Designing a minibinder against a WD40 repeat domain-containing protein

The target is a WD40 repeat domain-containing protein from the Terrabacteria group.

Target sequence: MSKTFILDLATNQRVALFNPRQQNWNTHFAWSEDGVYVLGKTAVGRATVDALQMNNHRIVKSRFLWVAAGWHPPADV

Starting binder sequence: EEEEEEEEESDERLMKKIRSGLYSLFLATKEKISEEQFKALVRYLANTFKEEGSREVIELFKEIVRDLALQYGVADFEELRSFLREFAEQ

All structures here are computer models, and all binding effects are predicted from them rather than measured.

Problem. The binder's Q71, in helix 3, rests against the target's W25 and V77. How does a candidate with Q71→I fare?

Solution. Predicted binding is weaker. Isoleucine keeps target W25 and trades V77 for W31. Farther off, binder A40 and L41 leave target W71, and binder Y44 hydrogen-bonds to the backbone of target R58 instead of S62. These shifts may outweigh any hydrophobic benefit.

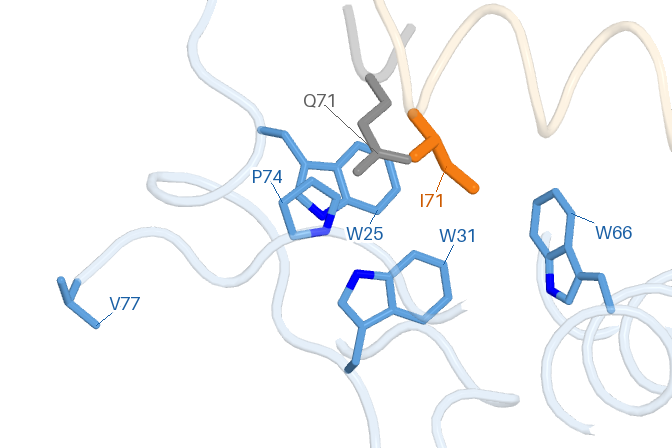
Q71→I near target W25, W31 and V77, with the old side chain gray, the new one orange and target residues blue. Each close-up shows one of several predicted models, with close polar atoms joined by dashes; the text counts only contacts that most of the models share.

Problem. Binder loop residue D76 grazes target P20 and R21, while R81 in helix 4 has no lasting contact. What do D76→E and R81→M do together?

Solution. They bring a large predicted loss. Neither new residue engages the target, and binder V74 loses its backbone hydrogen bond to target R21. The loop may be displaced, though either edit could be responsible.

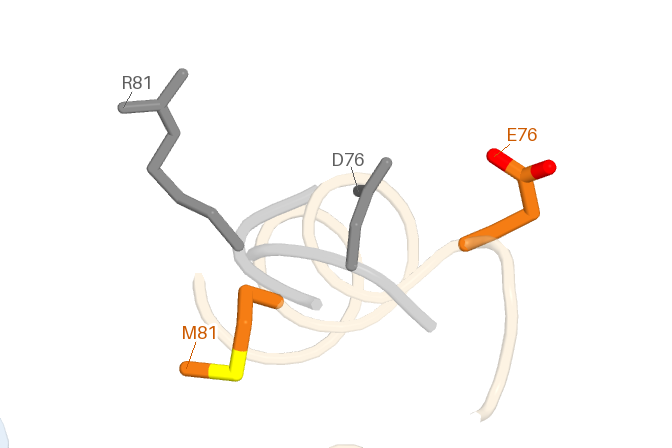
D76→E and R81→M, with the old binder superimposed on the new pose and no target residue close enough to draw.

Problem. Binder E56, in helix 3, forms a salt bridge with target R58, and F77, in helix 4, lies against target L17 and L52. What follows from E56→I with F77→L?

Solution. The calculation strongly disfavors the pair. Isoleucine still touches R58 but cannot pair with its charge, and leucine keeps L17 without reaching L52. Either loss could contribute.

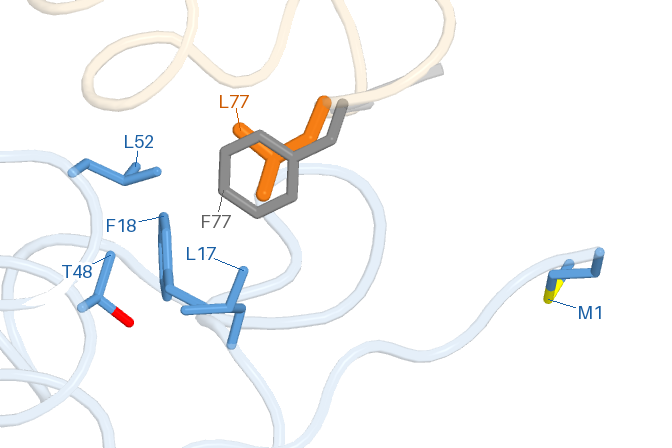
F77→L near target L17, F18 and L52.

Problem. In helix 3, binder R66 touches target L52 and hydrogen-bonds to its backbone, while Q71 meets target W25 and V77. How does R66→Q with Q71→I compare with the parent sequence?

Solution. This candidate is predicted to be deleterious. Glutamine touches L52 without the hydrogen bond, isoleucine meets target W25, W31 and P74, and binder Y44 again lets go of its bond to target S62. Since Q71→I alone is also disfavored, the effect of R66→Q is unclear.

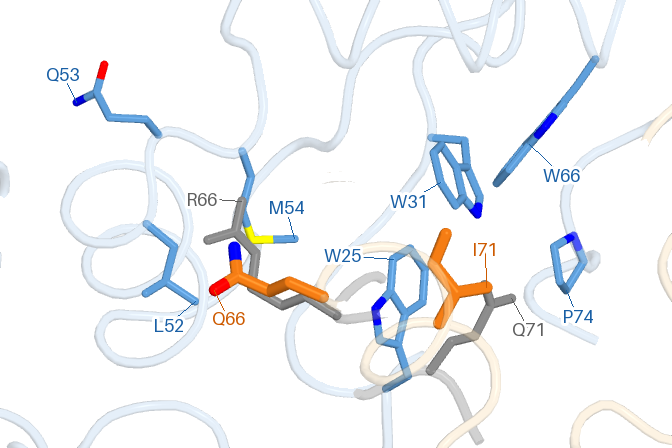
R66→Q and Q71→I near target L52, W25, W31 and P74.

Problem. Binder Y44, in helix 2, hydrogen-bonds to target S62 and nestles against L65 and W66. Binder R81 has no stable partner. What happens with Y44→F and R81→V?

Solution. Predicted binding is much weaker, and the model cannot place the binder reliably. Phenylalanine lacks the hydroxyl that bonds to S62, a plausible cause, but R81→V may also matter.

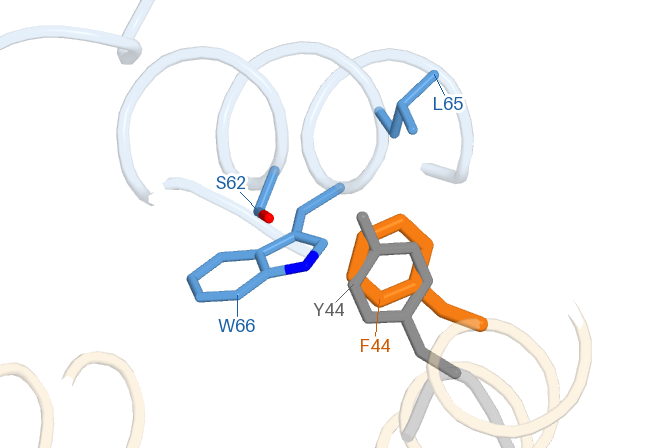
Y44→F near target S62, L65 and W66.

Problem. Binder A40, in helix 2, contacts target W71, and G73, in the loop, brushes target P20 and R21. What is the effect of A40→L with G73→L?

Solution. The result is a large predicted loss, with no dependable binding geometry. Leucine might crowd W71, or the loop might need glycine's backbone freedom.

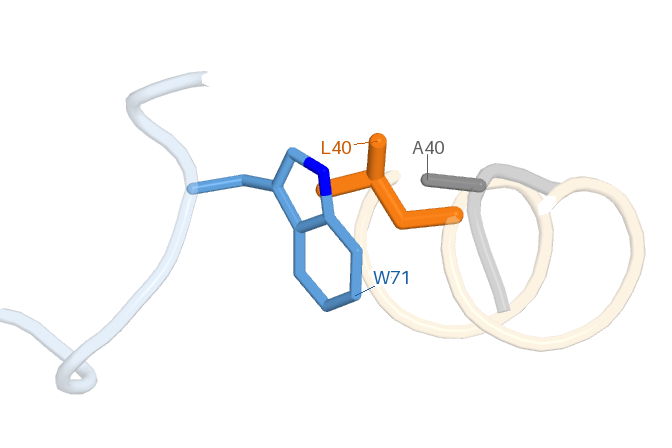
A40→L near target W71, with the candidate superimposed on the parent's pose.

Problem. Binder D76 skims target P20 and R21, and F77 touches target L17 and L52. How does D76→S with F77→L fare?

Solution. This gives a predicted gain and becomes the parent sequence. Serine settles against R21, and leucine contacts L17 and P20. The smaller side chains may let the loop fit more closely, though neither edit is tested alone. Leucine at 77 can evidently be accommodated, which casts some suspicion on E56→I in the earlier pair.

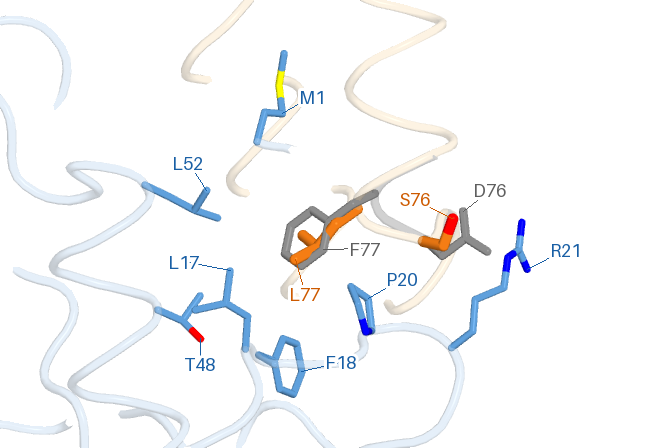
D76→S and F77→L near target L17, P20 and R21.

Problem. Binder A69, in helix 3, lightly touches target P20, Q71 meets target W25 and V77, and loop residue A75 grazes target P20 and R21. What comes of A69→F, Q71→M and A75→K?

Solution. The trio is predicted to be strongly deleterious. Methionine adds target W31 and P74, but phenylalanine gains nothing and lysine finds no partner. Binder V74 loses its bond to target R21, and L77 leaves target P20. Bulk at 69 or positive charge near R21 could be disturbing the loop.

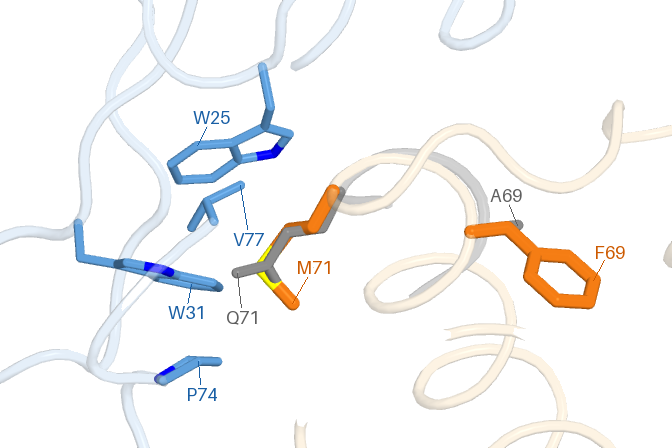
A69→F and Q71→M, with target W25, W31, P74 and V77.

Problem. Binder E79, in helix 4, forms a salt bridge with target R21. What does E79→R do?

Solution. Predicted binding is far weaker. The salt bridge disappears, as do the links from binder V74 to target R21 and binder L77 to target P20. A new salt bridge between binder K32 and target D76 does not compensate. Reversing the charge probably releases an anchor for this region.

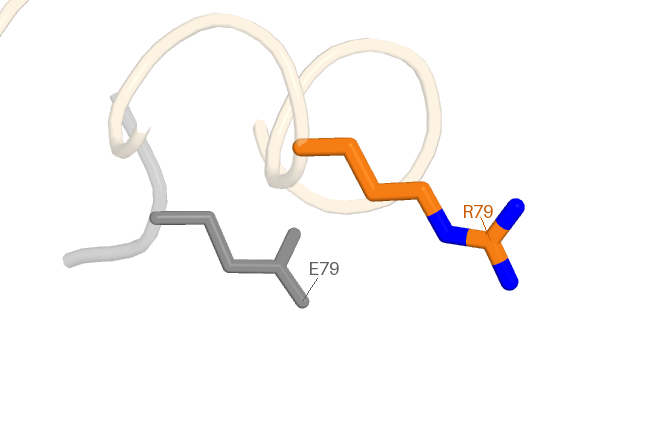
E79→R, with the old binder superimposed on the new pose and no target residue close enough to draw.

Problem. Binder E52, in helix 2, has no regular contact. Binder R66 now hydrogen-bonds to the backbone of target L52 and Q53 and leans on L52 and M54. How do E52→K and R66→F fare?

Solution. The calculation disfavors them. Lysine sits near the like-charged target K61, and phenylalanine keeps only the L52 contact, without hydrogen bonds. Both changes could be costly, even though binder E63 gains a salt bridge to target R58.

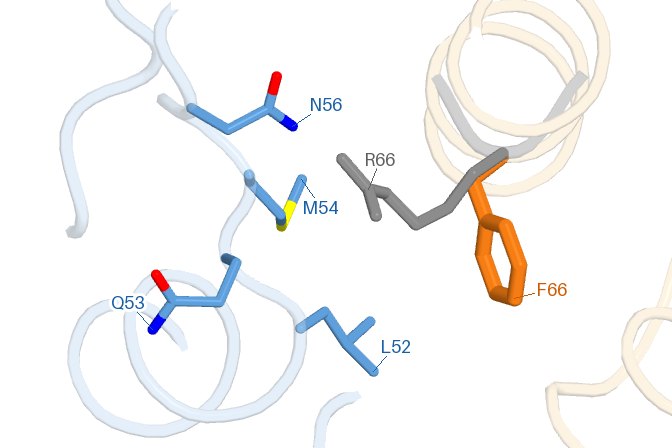
R66→F near target L52, Q53 and M54.

Problem. In the parent sequence, E63 of helix 3 hydrogen-bonds to target N56 and touches I59. What is the effect of E63→D?

Solution. The edit is predicted to be beneficial and is carried forward. Aspartate keeps both contacts and adds a salt bridge to target R58. The shorter side chain probably places its charge better, enough to offset binder R66 now lying near the positive target R63.

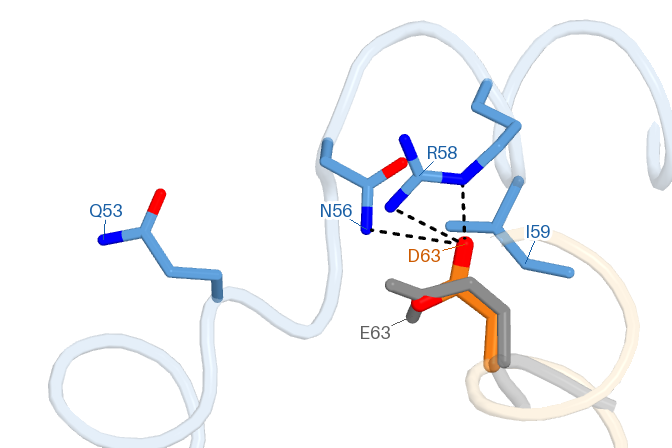
E63→D near target N56, R58 and I59.

Problem. In helix 3, binder E59 lies against target R58, and Q71 against target W25. What happens with E59→L and Q71→S?

Solution. A large predicted loss follows. Leucine keeps the R58 contact but removes a negative charge, and serine touches target W31 instead of W25. Binder A40 also leaves target W71, and Y44 leaves target W66. Weaker attraction to R58 or poorer coverage of W25 could explain the result.

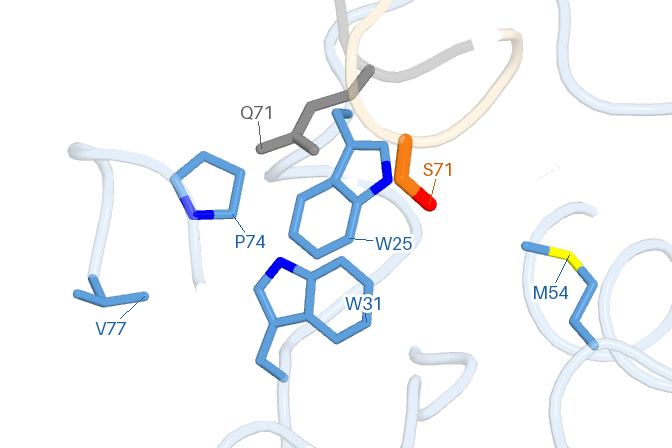
Q71→S near target W25, W31 and V77.

Problem. Binder N47, in helix 2, has no persistent contact with the target. What does N47→E do?

Solution. It is predicted to be neutral, and the parent sequence stays. Glutamate finds no partner either, so the added charge presumably has little to act on.

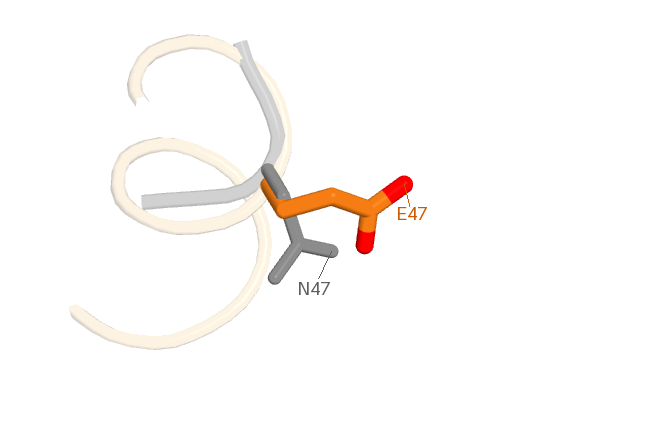
N47→E, with no target residue close enough to draw.

Problem. Binder E79 pairs with target R21. How does E79→D fare?

Solution. Predicted binding is weaker. The salt bridge survives, but binder V74 loses its bond to R21 and L77 leaves target P20. Glutamate's extra length may allow the charge pair and these neighboring contacts to form together.

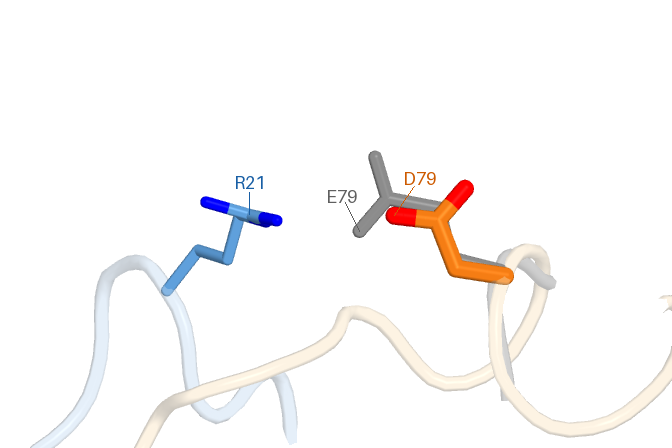
E79→D beside target R21.

Problem. Binder L70, in helix 3, sits against target F18, P20 and M54. Binder L77 meets target L17 and P20, and E79 pairs with target R21. What follows from L70→A, L77→Y and E79→A?

Solution. The candidate is strongly disfavored by the calculation, and its placement is uncertain. The alanines remove a hydrophobic side chain and a charge partner, while tyrosine adds bulk. Any of these could contribute.

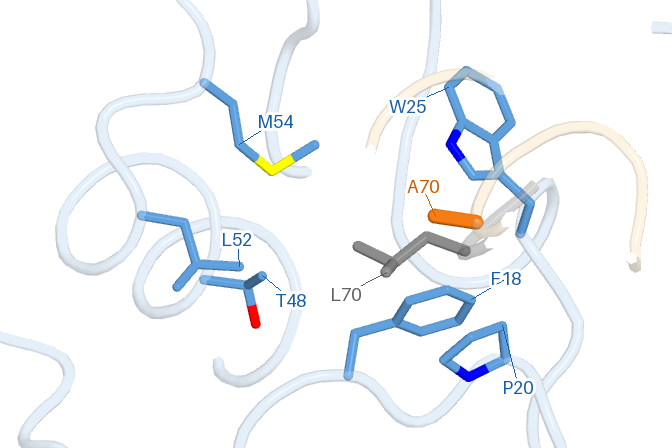
L70→A near target F18, P20 and M54.

Problem. Binder E2 and E9, in helix 1, make no lasting target contact, and A75 grazes target P20 and R21. What do E2→P, E9→P and A75→M do?

Solution. Together they yield a predicted gain and form the new parent sequence. The prolines stay off the interface, and methionine only brushes the same target residues as alanine. The contacts do not explain the improvement, and no single edit can be credited.

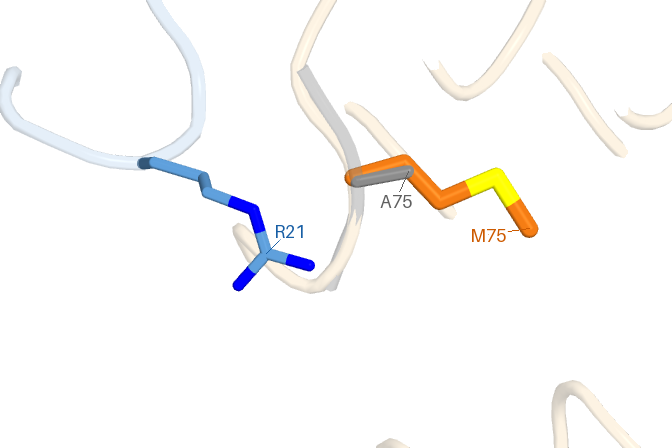
A75→M near target R21.

Problem. Binder A69 makes only glancing contact with target P20. What is the effect of A69→L?

Solution. It is predicted to be strongly deleterious. Leucine gains no real hold on P20, while binder V74 loses its bond to target R21 and L77 leaves P20. The candidate containing A69→F shows the same losses, suggesting that bulk here pushes the loop out of place.

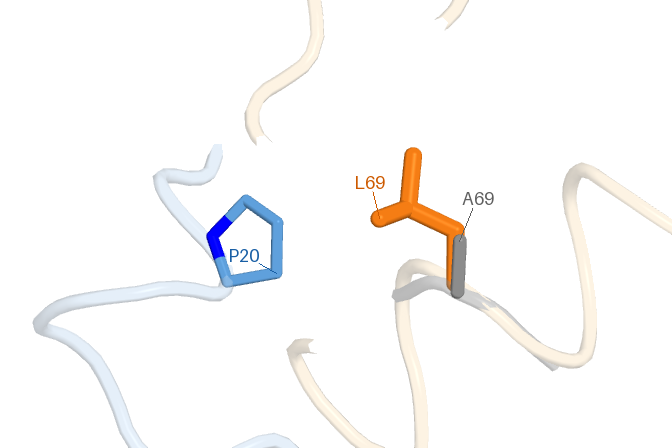
A69→L beside target P20.

Problem. Binder Q71 contacts target W25 and V77. How does Q71→I fare in the current parent sequence?

Solution. Predicted binding is essentially unchanged, so glutamine stays. Isoleucine keeps both contacts and adds target W31, without the helix 2 shifts seen earlier. Its effect seems to depend on the surrounding sequence, and touching W31 brings no evident advantage.

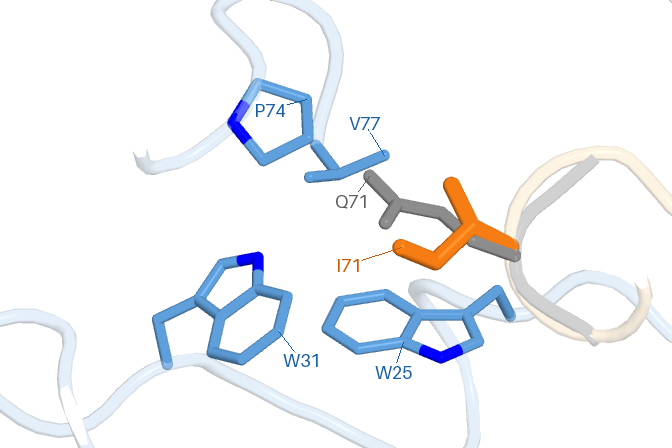
Q71→I near target W25, W31, P74 and V77.

The best design carries E2→P, E9→P, E63→D, A75→M, D76→S and F77→L, and its predicted binding is much stronger than the starting binder's, with a confidently modelled interface.

Final binder sequence: EPEEEEEEPSDERLMKKIRSGLYSLFLATKEKISEEQFKALVRYLANTFKEEGSREVIELFKDIVRDLALQYGVMSLEELRSFLREFAEQ

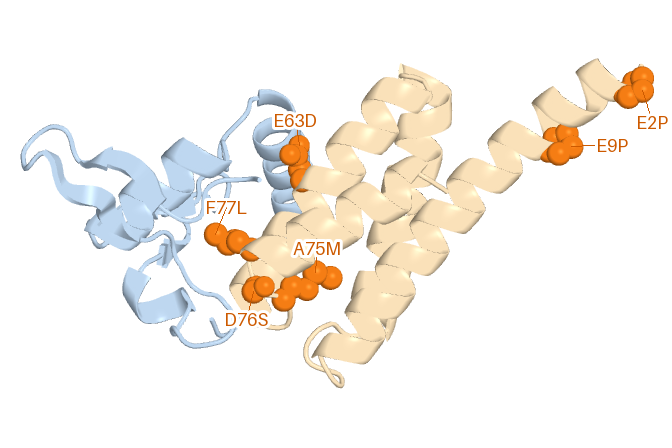
The final complex, with the target pale blue, the binder pale orange and side chains that differ from the start as orange spheres.

The predictions favor a binder that covers the target's hydrophobic patches and meets its arginines with acidic side chains. Binder A40, L41, Y44 and I64 cover target L65, W66 and W71, with the tyrosine also hydrogen-bonding to S62. Binder L70 and L77 cover target L17, F18, P20 and M54, and Q71 lies against target W25. Binder E56, E59 and D63 gather around target R58, D67 pairs with target R63, and R66 bonds to the backbone of target L52. Several of these positions are edited only in combination or not at all, so their individual importance is uncertain.

The clearest predicted preferences on the binder are aspartate over glutamate at 63, glutamate over aspartate or arginine at 79, and a small residue at 69. Serine at 76 with leucine at 77 is favored as a pair. The calculations argue against bulk at 69, positive charge at 79, and edits that break the backbone hydrogen bond from binder V74 to target R21, which disappears only in disfavored candidates.